The target is the lipoprotein-releasing system ATP-binding protein LolD, from Chloroflexota.

Target sequence: MAELLVQIEDVSKEYIAGAVRVIALQEISLTVERGEFLAIVGPSGSGKTTLLNLIGALDRPTRGRVVVDGIDLGALRGDRLADFRRERIGFVFQLFHLVPDLTALENVMLPLIPYRRQLKFNLEQRARALLEAVGLGNRMRHLPGQLSGGEQQRVAIARALIGNPRLLLADEPTGNLDSQTGKEIVELLRRLNREQGLTVIVTTHNPEIVAWSDRVVRLRDGRIVTA

Starting nanobody, numbered sequentially rather than by an antibody scheme: EVQLVESGGGLVQPGGSLTLSCAASGFDFSSSPMAWYRQAPGKKRELVAGINSEGDALYMDSVKGRFTISRDNAKNSVYLQMNSLRAEDTAVYYCATVIPVDDDSGDDDDYEILWGQGTLVTVSS

Structure prediction before any mutation:
Amino acid sequence: MAELLVQIEDVSKEYIAGAVRVIALQEISLTVERGEFLAIVGPSGSGKTTLLNLIGALDRPTRGRVVVDGIDLGALRGDRLADFRRERIGFVFQLFHLVPDLTALENVMLPLIPYRRQLKFNLEQRARALLEAVGLGNRMRHLPGQLSGGEQQRVAIARALIGNPRLLLADEPTGNLDSQTGKEIVELLRRLNREQGLTVIVTTHNPEIVAWSDRVVRLRDGRIVTA
Amino acid sequence: EVQLVESGGGLVQPGGSLTLSCAASGFDFSSSPMAWYRQAPGKKRELVAGINSEGDALYMDSVKGRFTISRDNAKNSVYLQMNSLRAEDTAVYYCATVIPVDDDSGDDDDYEILWGQGTLVTVSS
Repeated sequence: MAELLVQIEDVSKEYIAGAVRVIALQEISLTVERGEFLAIVGPSGSGKTTLLNLIGALDRPTRGRVVVDGIDLGALRGDRLADFRRERIGFVFQLFHLVPDLTALENVMLPLIPYRRQLKFNLEQRARALLEAVGLGNRMRHLPGQLSGGEQQRVAIARALIGNPRLLLADEPTGNLDSQTGKEIVELLRRLNREQGLTVIVTTHNPEIVAWSDRVVRLRDGRIVTA
Repeated sequence: EVQLVESGGGLVQPGGSLTLSCAASGFDFSSSPMAWYRQAPGKKRELVAGINSEGDALYMDSVKGRFTISRDNAKNSVYLQMNSLRAEDTAVYYCATVIPVDDDSGDDDDYEILWGQGTLVTVSS
């Protein structure tokens, strides 16, 4: 029996923008198995980023239920929700979101710096190991402005892994990269998935990611479209 | 009509070699990424190897160093050379690609995976 990491049960999401109600997701049901590499595809505005944000506990559904790693996200509030995100979920964004005044090493450590005295491991040692694993052992002291886009994304991936999460959520991780650099990031994500058993959910327009995923889910107008 | 047809499966002894072929038709093969997946009895289908339109290959750790994926755009074919076969490589092997989905959005590509029928590889003494 396959073990599920993510369960999305009849989820809808609506936003209110002035006098207008925008329906971003409608009646989404989806399960993701542990260790799965899942691609979410669909046109701009189909709800891909909204869905990732709900799974990642960055936003709440209007209706329905999201369960991640056995925990109903709706049962968590405030500090407990933030703790869950920090401990269980890694995020990778198209635009990297590195702090420009911090080195690569400092960026990787940053999510756990406030909790350093409570950690059961050496934070800097883990951050160095992650930078080595993403191929940046010689770039640890560089600022983001001294790094290529691909190197910045490798730092962002290392940062996302600092908490040893079970789930990595990547929103268009190759969308701001040239073709060759994008291939390298795809290879890195697949390697992390297989070597570490990391569950990966990627939103993408990249057909190579789609072709090399374990499963593909297509969104259109906030709904899952079955083939 | 878009089709992927696998061939080359069979019975082979541990340590042996086998070459799988996938003949593609009905789409722009030379621009498309291709992949091999496999499904062992009672298990989910898993990626084995992928190759993009430029010939760059990706391998899962379980097969790296033993399997080689390649493509021949003139023949619209993709191949999987399997060496040093082990009992755990026993599975139905599927060729796969992505094809565009026609939708009314008009501004972004959607894709779906197209699967072949599969070819059985059995590694047994």

Every structure and every judgment about binding here comes from computation, not from experiment.

## Variant 1: I113K

Substituting I to K at position 113, in CDR3, greatly increases predicted affinity. The isoleucine rests against V216 in a strand of the target. Lysine keeps that contact, adds one with LolD's A211 and hydrogen-bonds to the backbone of its V210 and S213. Lysine probably suits this site because its carbon chain can pack while its amino tip reaches backbone carbonyls.

Elsewhere, binder L47 meets target R190, and binder D103 and D110 form salt bridges with target R220 and R218, respectively. This variant becomes the parent, the design on which further substitutions are made.

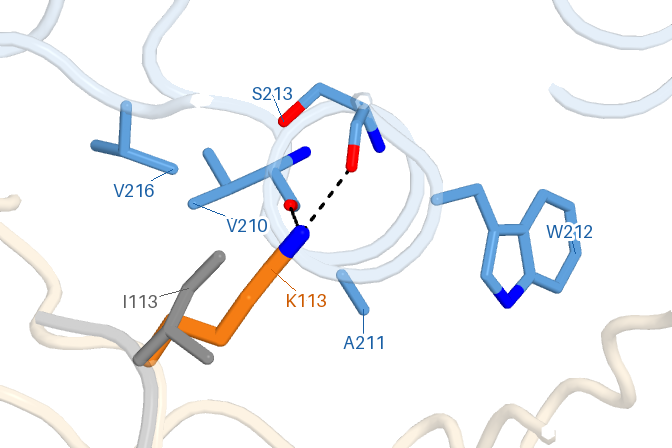
I to K at position 113, with the old side chain gray, the new one orange and target V210, A211, W212, S213 and V216 blue. The close-ups each come from a single predicted structure, whose polar contacts are dashed; some don't hold up in repeat predictions, and the text doesn't count them.

## Variant 2: D109T

Changing D to T at position 109, in CDR3, leaves predicted affinity about the same. The aspartate's backbone hydrogen-bonds to target H205, which threonine only grazes. Binder D108 now contacts H205, perhaps offsetting this and other losses, including the salt bridge from binder D103 to target R220. The parent keeps D109.

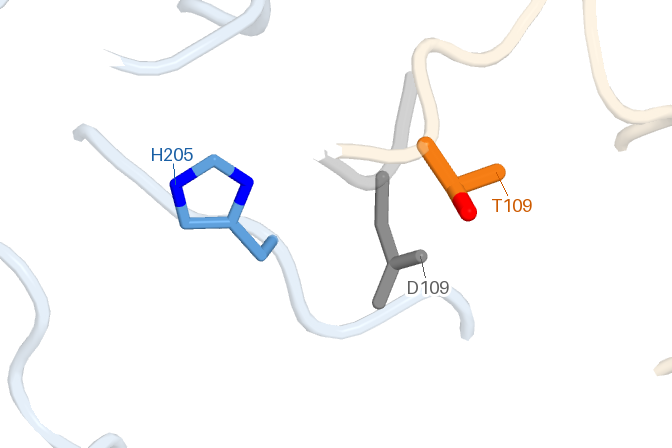
D to T at position 109, beside target H205.

## Variant 3: N52E

With N to E at position 52, in CDR2, the design ranks far worse. The asparagine lies against target K183, E208 and W212 and hydrogen-bonds to E208. The variant cannot be placed reliably on LolD, so its contacts are unknown. Glutamate is longer and lacks a side-chain hydrogen-bond donor, and its charge may also repel E208. N52 stays.

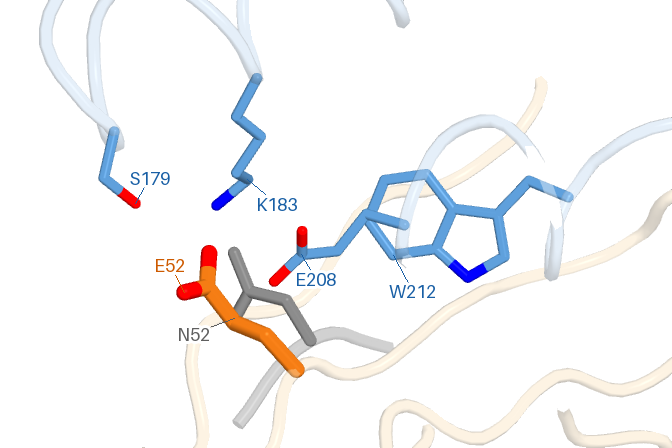
N to E at position 52, with target S179, K183, E208 and W212.

## Variant 4: N52Q

The substitution N to Q at position 52 is predicted to impair binding severely, and again no trustworthy complex emerges. Glutamine retains the neutral amide but carries it one carbon farther out. Charge alone therefore cannot explain both results, and the site beside target E208 and W212 seems sensitive to side-chain geometry. The parent is unchanged.

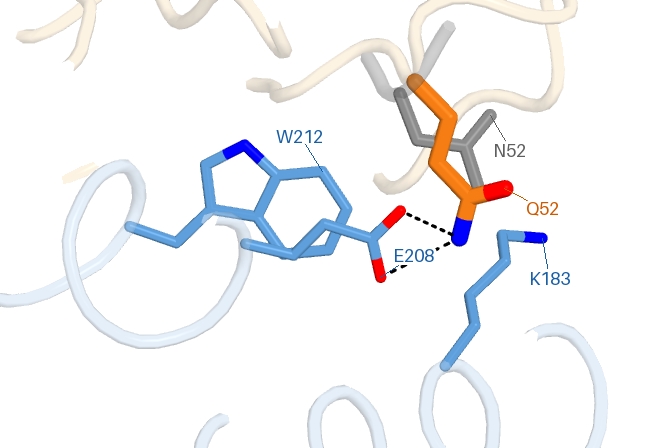
N to Q at position 52, with target K183, E208 and W212.

## Variant 5: D110E

A variant with D to E at position 110, in CDR3, ranks about level with the parent. Either acid forms a salt bridge with target R218, which may be what matters here. Glutamate also reaches the target loop at G42 and P43, while binder Y37 and K113 lose packing against target S213 and V216, respectively. D110 is retained.

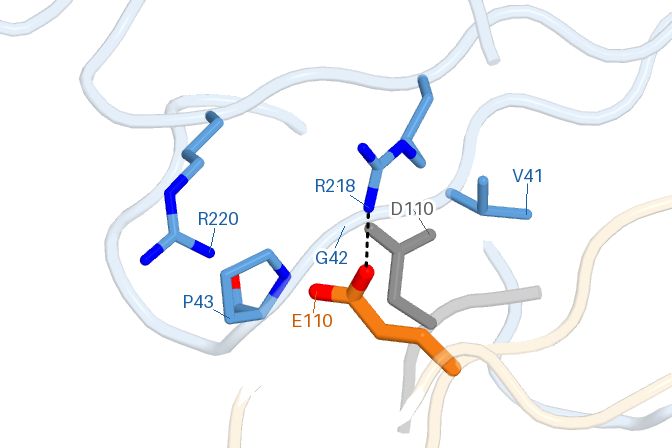
D to E at position 110, near target V41, G42, P43, R218 and R220.

## Variant 6: V98I

Predicted binding hardly moves with V to I at position 98, in CDR3. Both side chains sit against P207, V210 and A211, a nonpolar patch on a target helix. The extra carbon reaches no new partner, and a hydrogen bond gained between binder D109 and target H205 brings no evident benefit. The substitution is not carried forward.

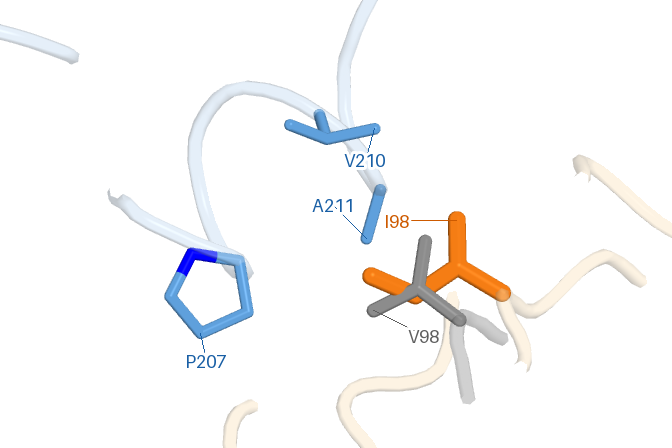
V to I at position 98, with target P207, V210 and A211.

## Variant 7: D108E

Exchanging D to E at position 108, in CDR3, has no clear effect on predicted affinity. In the parent this aspartate has no stable partner on LolD, and glutamate finds none either. A contact between binder E112 and target A227 disappears at little apparent cost. The parent stays as it is.

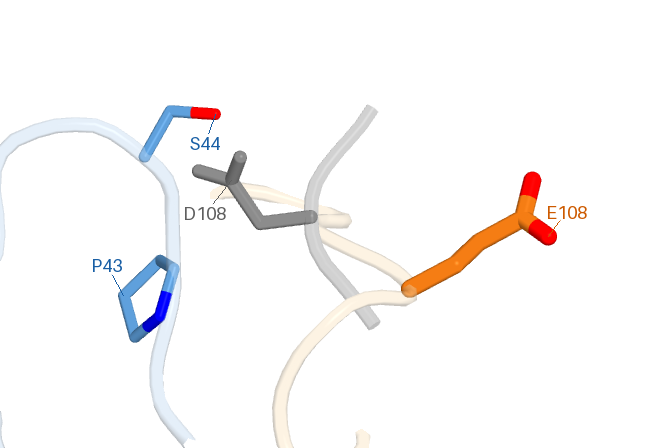
D to E at position 108, with target P43 and S44.

## Variant 8: K113F

The variant carrying K to F at position 113 is expected to be a much weaker binder. Phenylalanine still lies against target A211 and V216, but its ring cannot supply lysine's hydrogen bonds to the backbone of V210 and S213. Binder framework residues Y37, K44 and L47 also lose packing. Nonpolar bulk appears to be a poor replacement for the polar tip, and K113 remains.

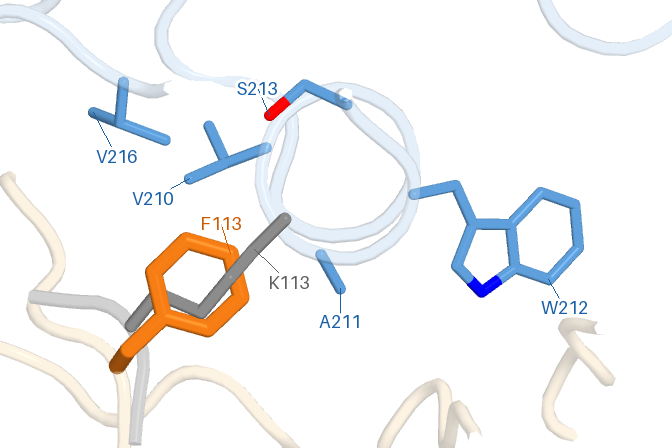
K to F at position 113, with target V210, A211, W212, S213 and V216.

## Variant 9: N52L

Predicted affinity decreases sharply with N to L at position 52, and the modelled complex is too uncertain to read. Leucine branches like asparagine, but it is bulkier and cannot hydrogen-bond to target E208 through its side chain. Together with the glutamate and glutamine results, this suggests a need for something both compact and polar. The parent keeps N52.

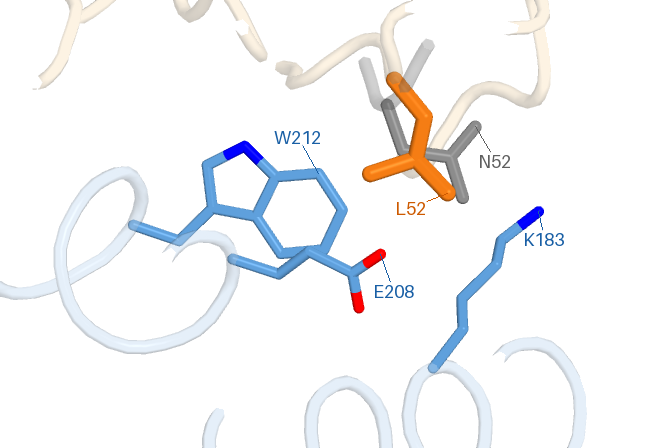
N to L at position 52, with target K183, E208 and W212.

## Variant 10: V98W

Substituting V to W at position 98 is predicted to diminish binding greatly. Valine fits against target P207, V210 and A211, whereas the tryptophan variant has no dependable placement. Since isoleucine is tolerated, the likely problem is that the much larger indole ring cannot fit between the nanobody and this helix. The variant is set aside.

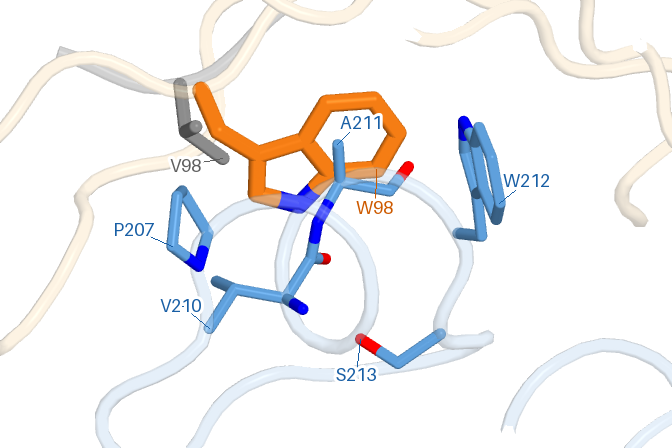
V to W at position 98, laid onto the parent's pose, with target P207, V210 and A211.

## Variant 11: K113P

With K to P at position 113, the design ranks worse. Proline holds on to target V216 but gives up the contact with A211 and the hydrogen bonds to the V210 and S213 backbone. This again points to the value of lysine's amino group, although these contacts do not establish why proline costs less than phenylalanine. Lysine is kept.

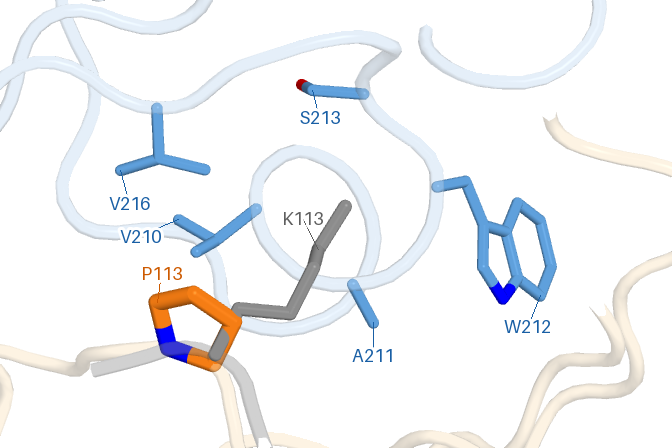
K to P at position 113, with target V210, A211, W212, S213 and V216.

## Variant 12: D108I

Changing D to I at position 108 is predicted to improve binding. The aspartate has no lasting contact, and isoleucine merely brushes target H205, so direct packing explains little. Its binder neighbour D109, however, now settles against target G42 and P43 and makes a backbone-to-backbone hydrogen bond with G42. Binder D103 and E112 lose their respective contacts with target R220 and A227.

Because glutamate makes no difference here, removing a charge from this very acidic loop, or adding a branched side chain, may help the loop sit differently. This variant, with I108 and K113, is the new parent.

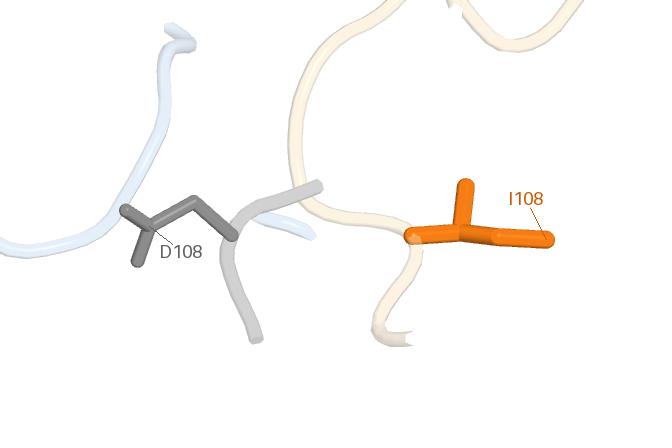
D to I at position 108, with the old binder laid onto the new pose and no target residue near enough to draw.

## Variant 13: Y111W

Predicted affinity holds roughly steady with Y to W at position 111, in CDR3. Both aromatic residues hydrogen-bond to the backbone of target H205 and cover P207 and V210, though only tyrosine also packs against H205. Either ring seems able to do the job, and Y111 stays.

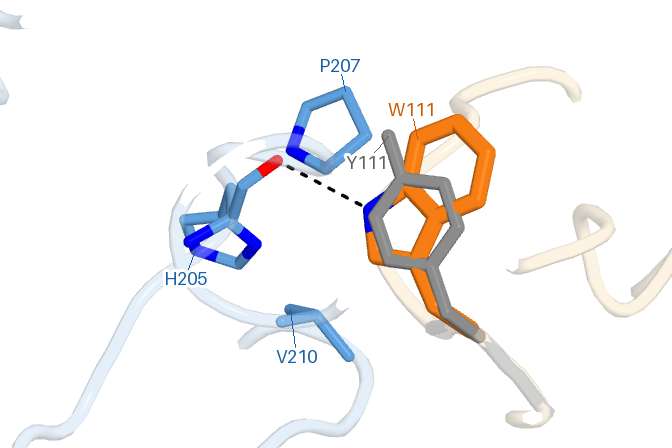
Y to W at position 111, with target H205, P207 and V210.

## Variant 14: L58W

A much weaker binder is expected from L to W at position 58, in CDR2. Leucine nestles against target E187 and W212, while tryptophan leaves both and leans on R190. The binder also loses the salt bridge from E46 to target R194 and the packing of M60 on target R190. The large ring probably cannot use leucine's space and disturbs the nearby framework contacts. L58 is retained.

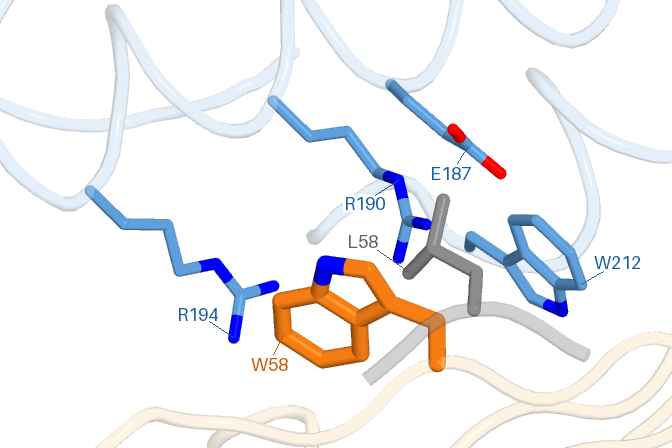
L to W at position 58, with target E187, R190, R194 and W212.

## Variant 15: A35Q

The substitution A to Q at position 35, in CDR1, ranks far worse than the parent. Alanine makes only glancing contact with target A211 and W212, and the glutamine variant yields no reliable binding arrangement. Crowding is a plausible cause: a residue with little contact may matter because it leaves room for the target. The parent keeps A35.

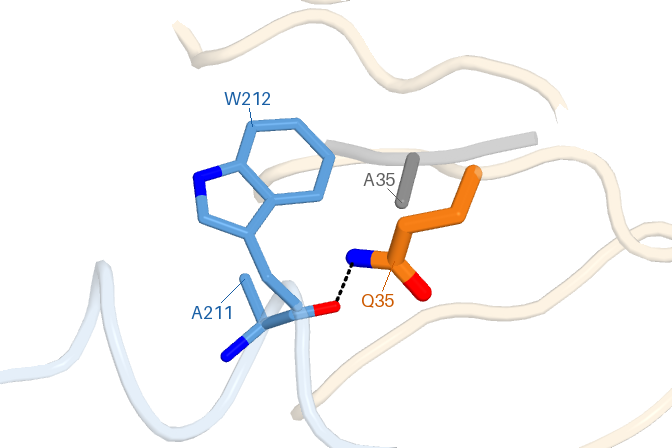
A to Q at position 35, with target A211 and W212.

## Variant 16: P33Y

Predicted affinity decreases with P to Y at position 33, in CDR1. Tyrosine touches the same target residues as proline, P207, E208 and A211, so the cost seems to fall on its neighbours. The backbone of binder M34 loses its hydrogen bond to target W212, and binder N52 no longer packs against E208. Compact, rigid proline may hold this region in register, and it stays.

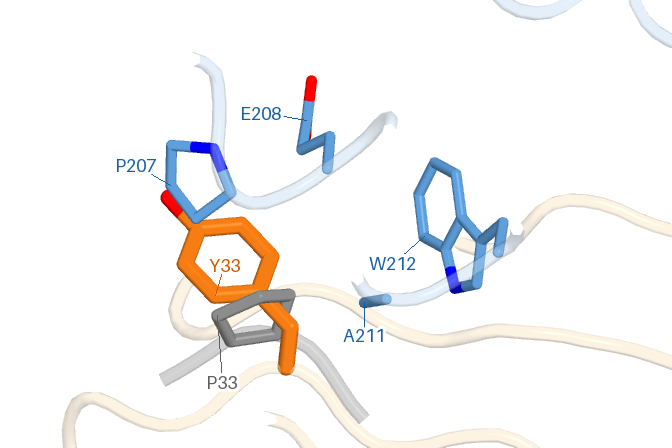
P to Y at position 33, with target P207, E208, A211 and W212.

## Variant 17: V98A

Substituting V to A at position 98 is predicted to boost binding. Alanine meets target P207, V210 and A211 just as valine does, with less bulk. With isoleucine neutral and tryptophan strongly disfavored, the inference is that space is limited and a small side chain lets CDR3 settle more comfortably.

Along that loop, binder E112 gains a salt bridge with target R218, and binder D109 trades its contacts with target G42 for a backbone hydrogen bond to H205. Binder Y111 loses its own hydrogen bond to that histidine. A98 is carried forward.

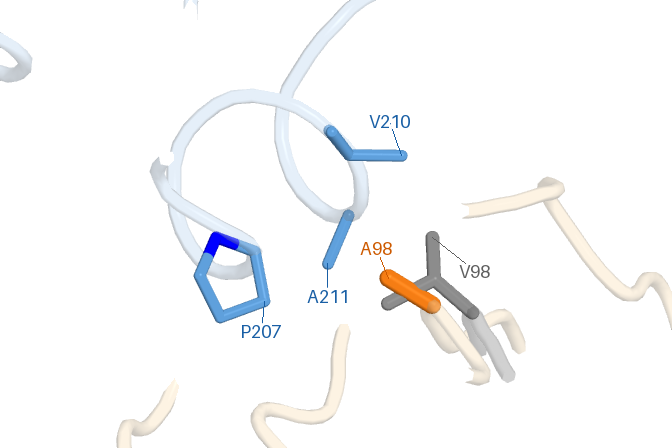
V to A at position 98, with target P207, V210 and A211.

## The resulting design

The best design combines I to K at position 113, D to I at position 108 and V to A at position 98. It ranks far better than the starting nanobody, and its interface is predicted with confidence.

Final sequence: EVQLVESGGGLVQPGGSLTLSCAASGFDFSSSPMAWYRQAPGKKRELVAGINSEGDALYMDSVKGRFTISRDNAKNSVYLQMNSLRAEDTAVYYCATAIPVDDDSGDIDDYEKLWGQGTLVTVSS

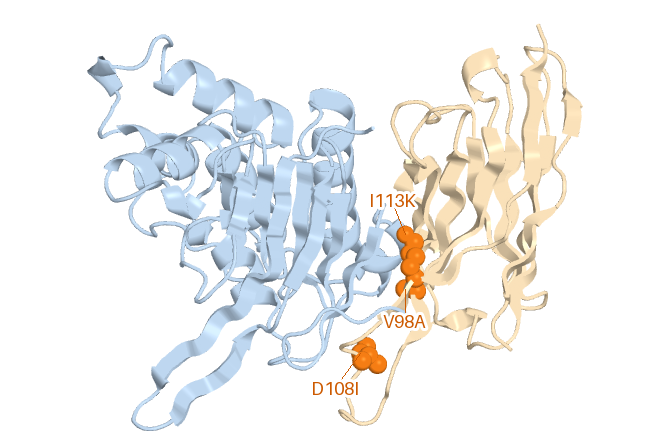
The final complex, with LolD pale blue, the nanobody pale orange and the side chains that differ from the start as orange spheres.

## What LolD wants from a binder

The predictions favor a close fit around the target stretch from P207 to S213. At binder position 113 they favor lysine, which both packs and hydrogen-bonds to the target backbone, over isoleucine, phenylalanine or proline. Around the helix they prefer modest side chains: proline at 33, alanine at 35 and 98, asparagine at 52 and leucine at 58. Binder M34 and Y37 add modelled hydrogen bonds to the same stretch, though no variant tests them.

The middle of CDR3 is more permissive. Either acid at 110 pairs with target R218, tyrosine or tryptophan at 111 covers target P207 and V210, and 109 tolerates threonine. At 108, isoleucine is favored over an acid, probably through its effect on the loop.

The predictions argue against adding much bulk at 33, 35, 58 or 98, making residue 52 longer or nonpolar, and removing the hydrogen-bonding tip at 113.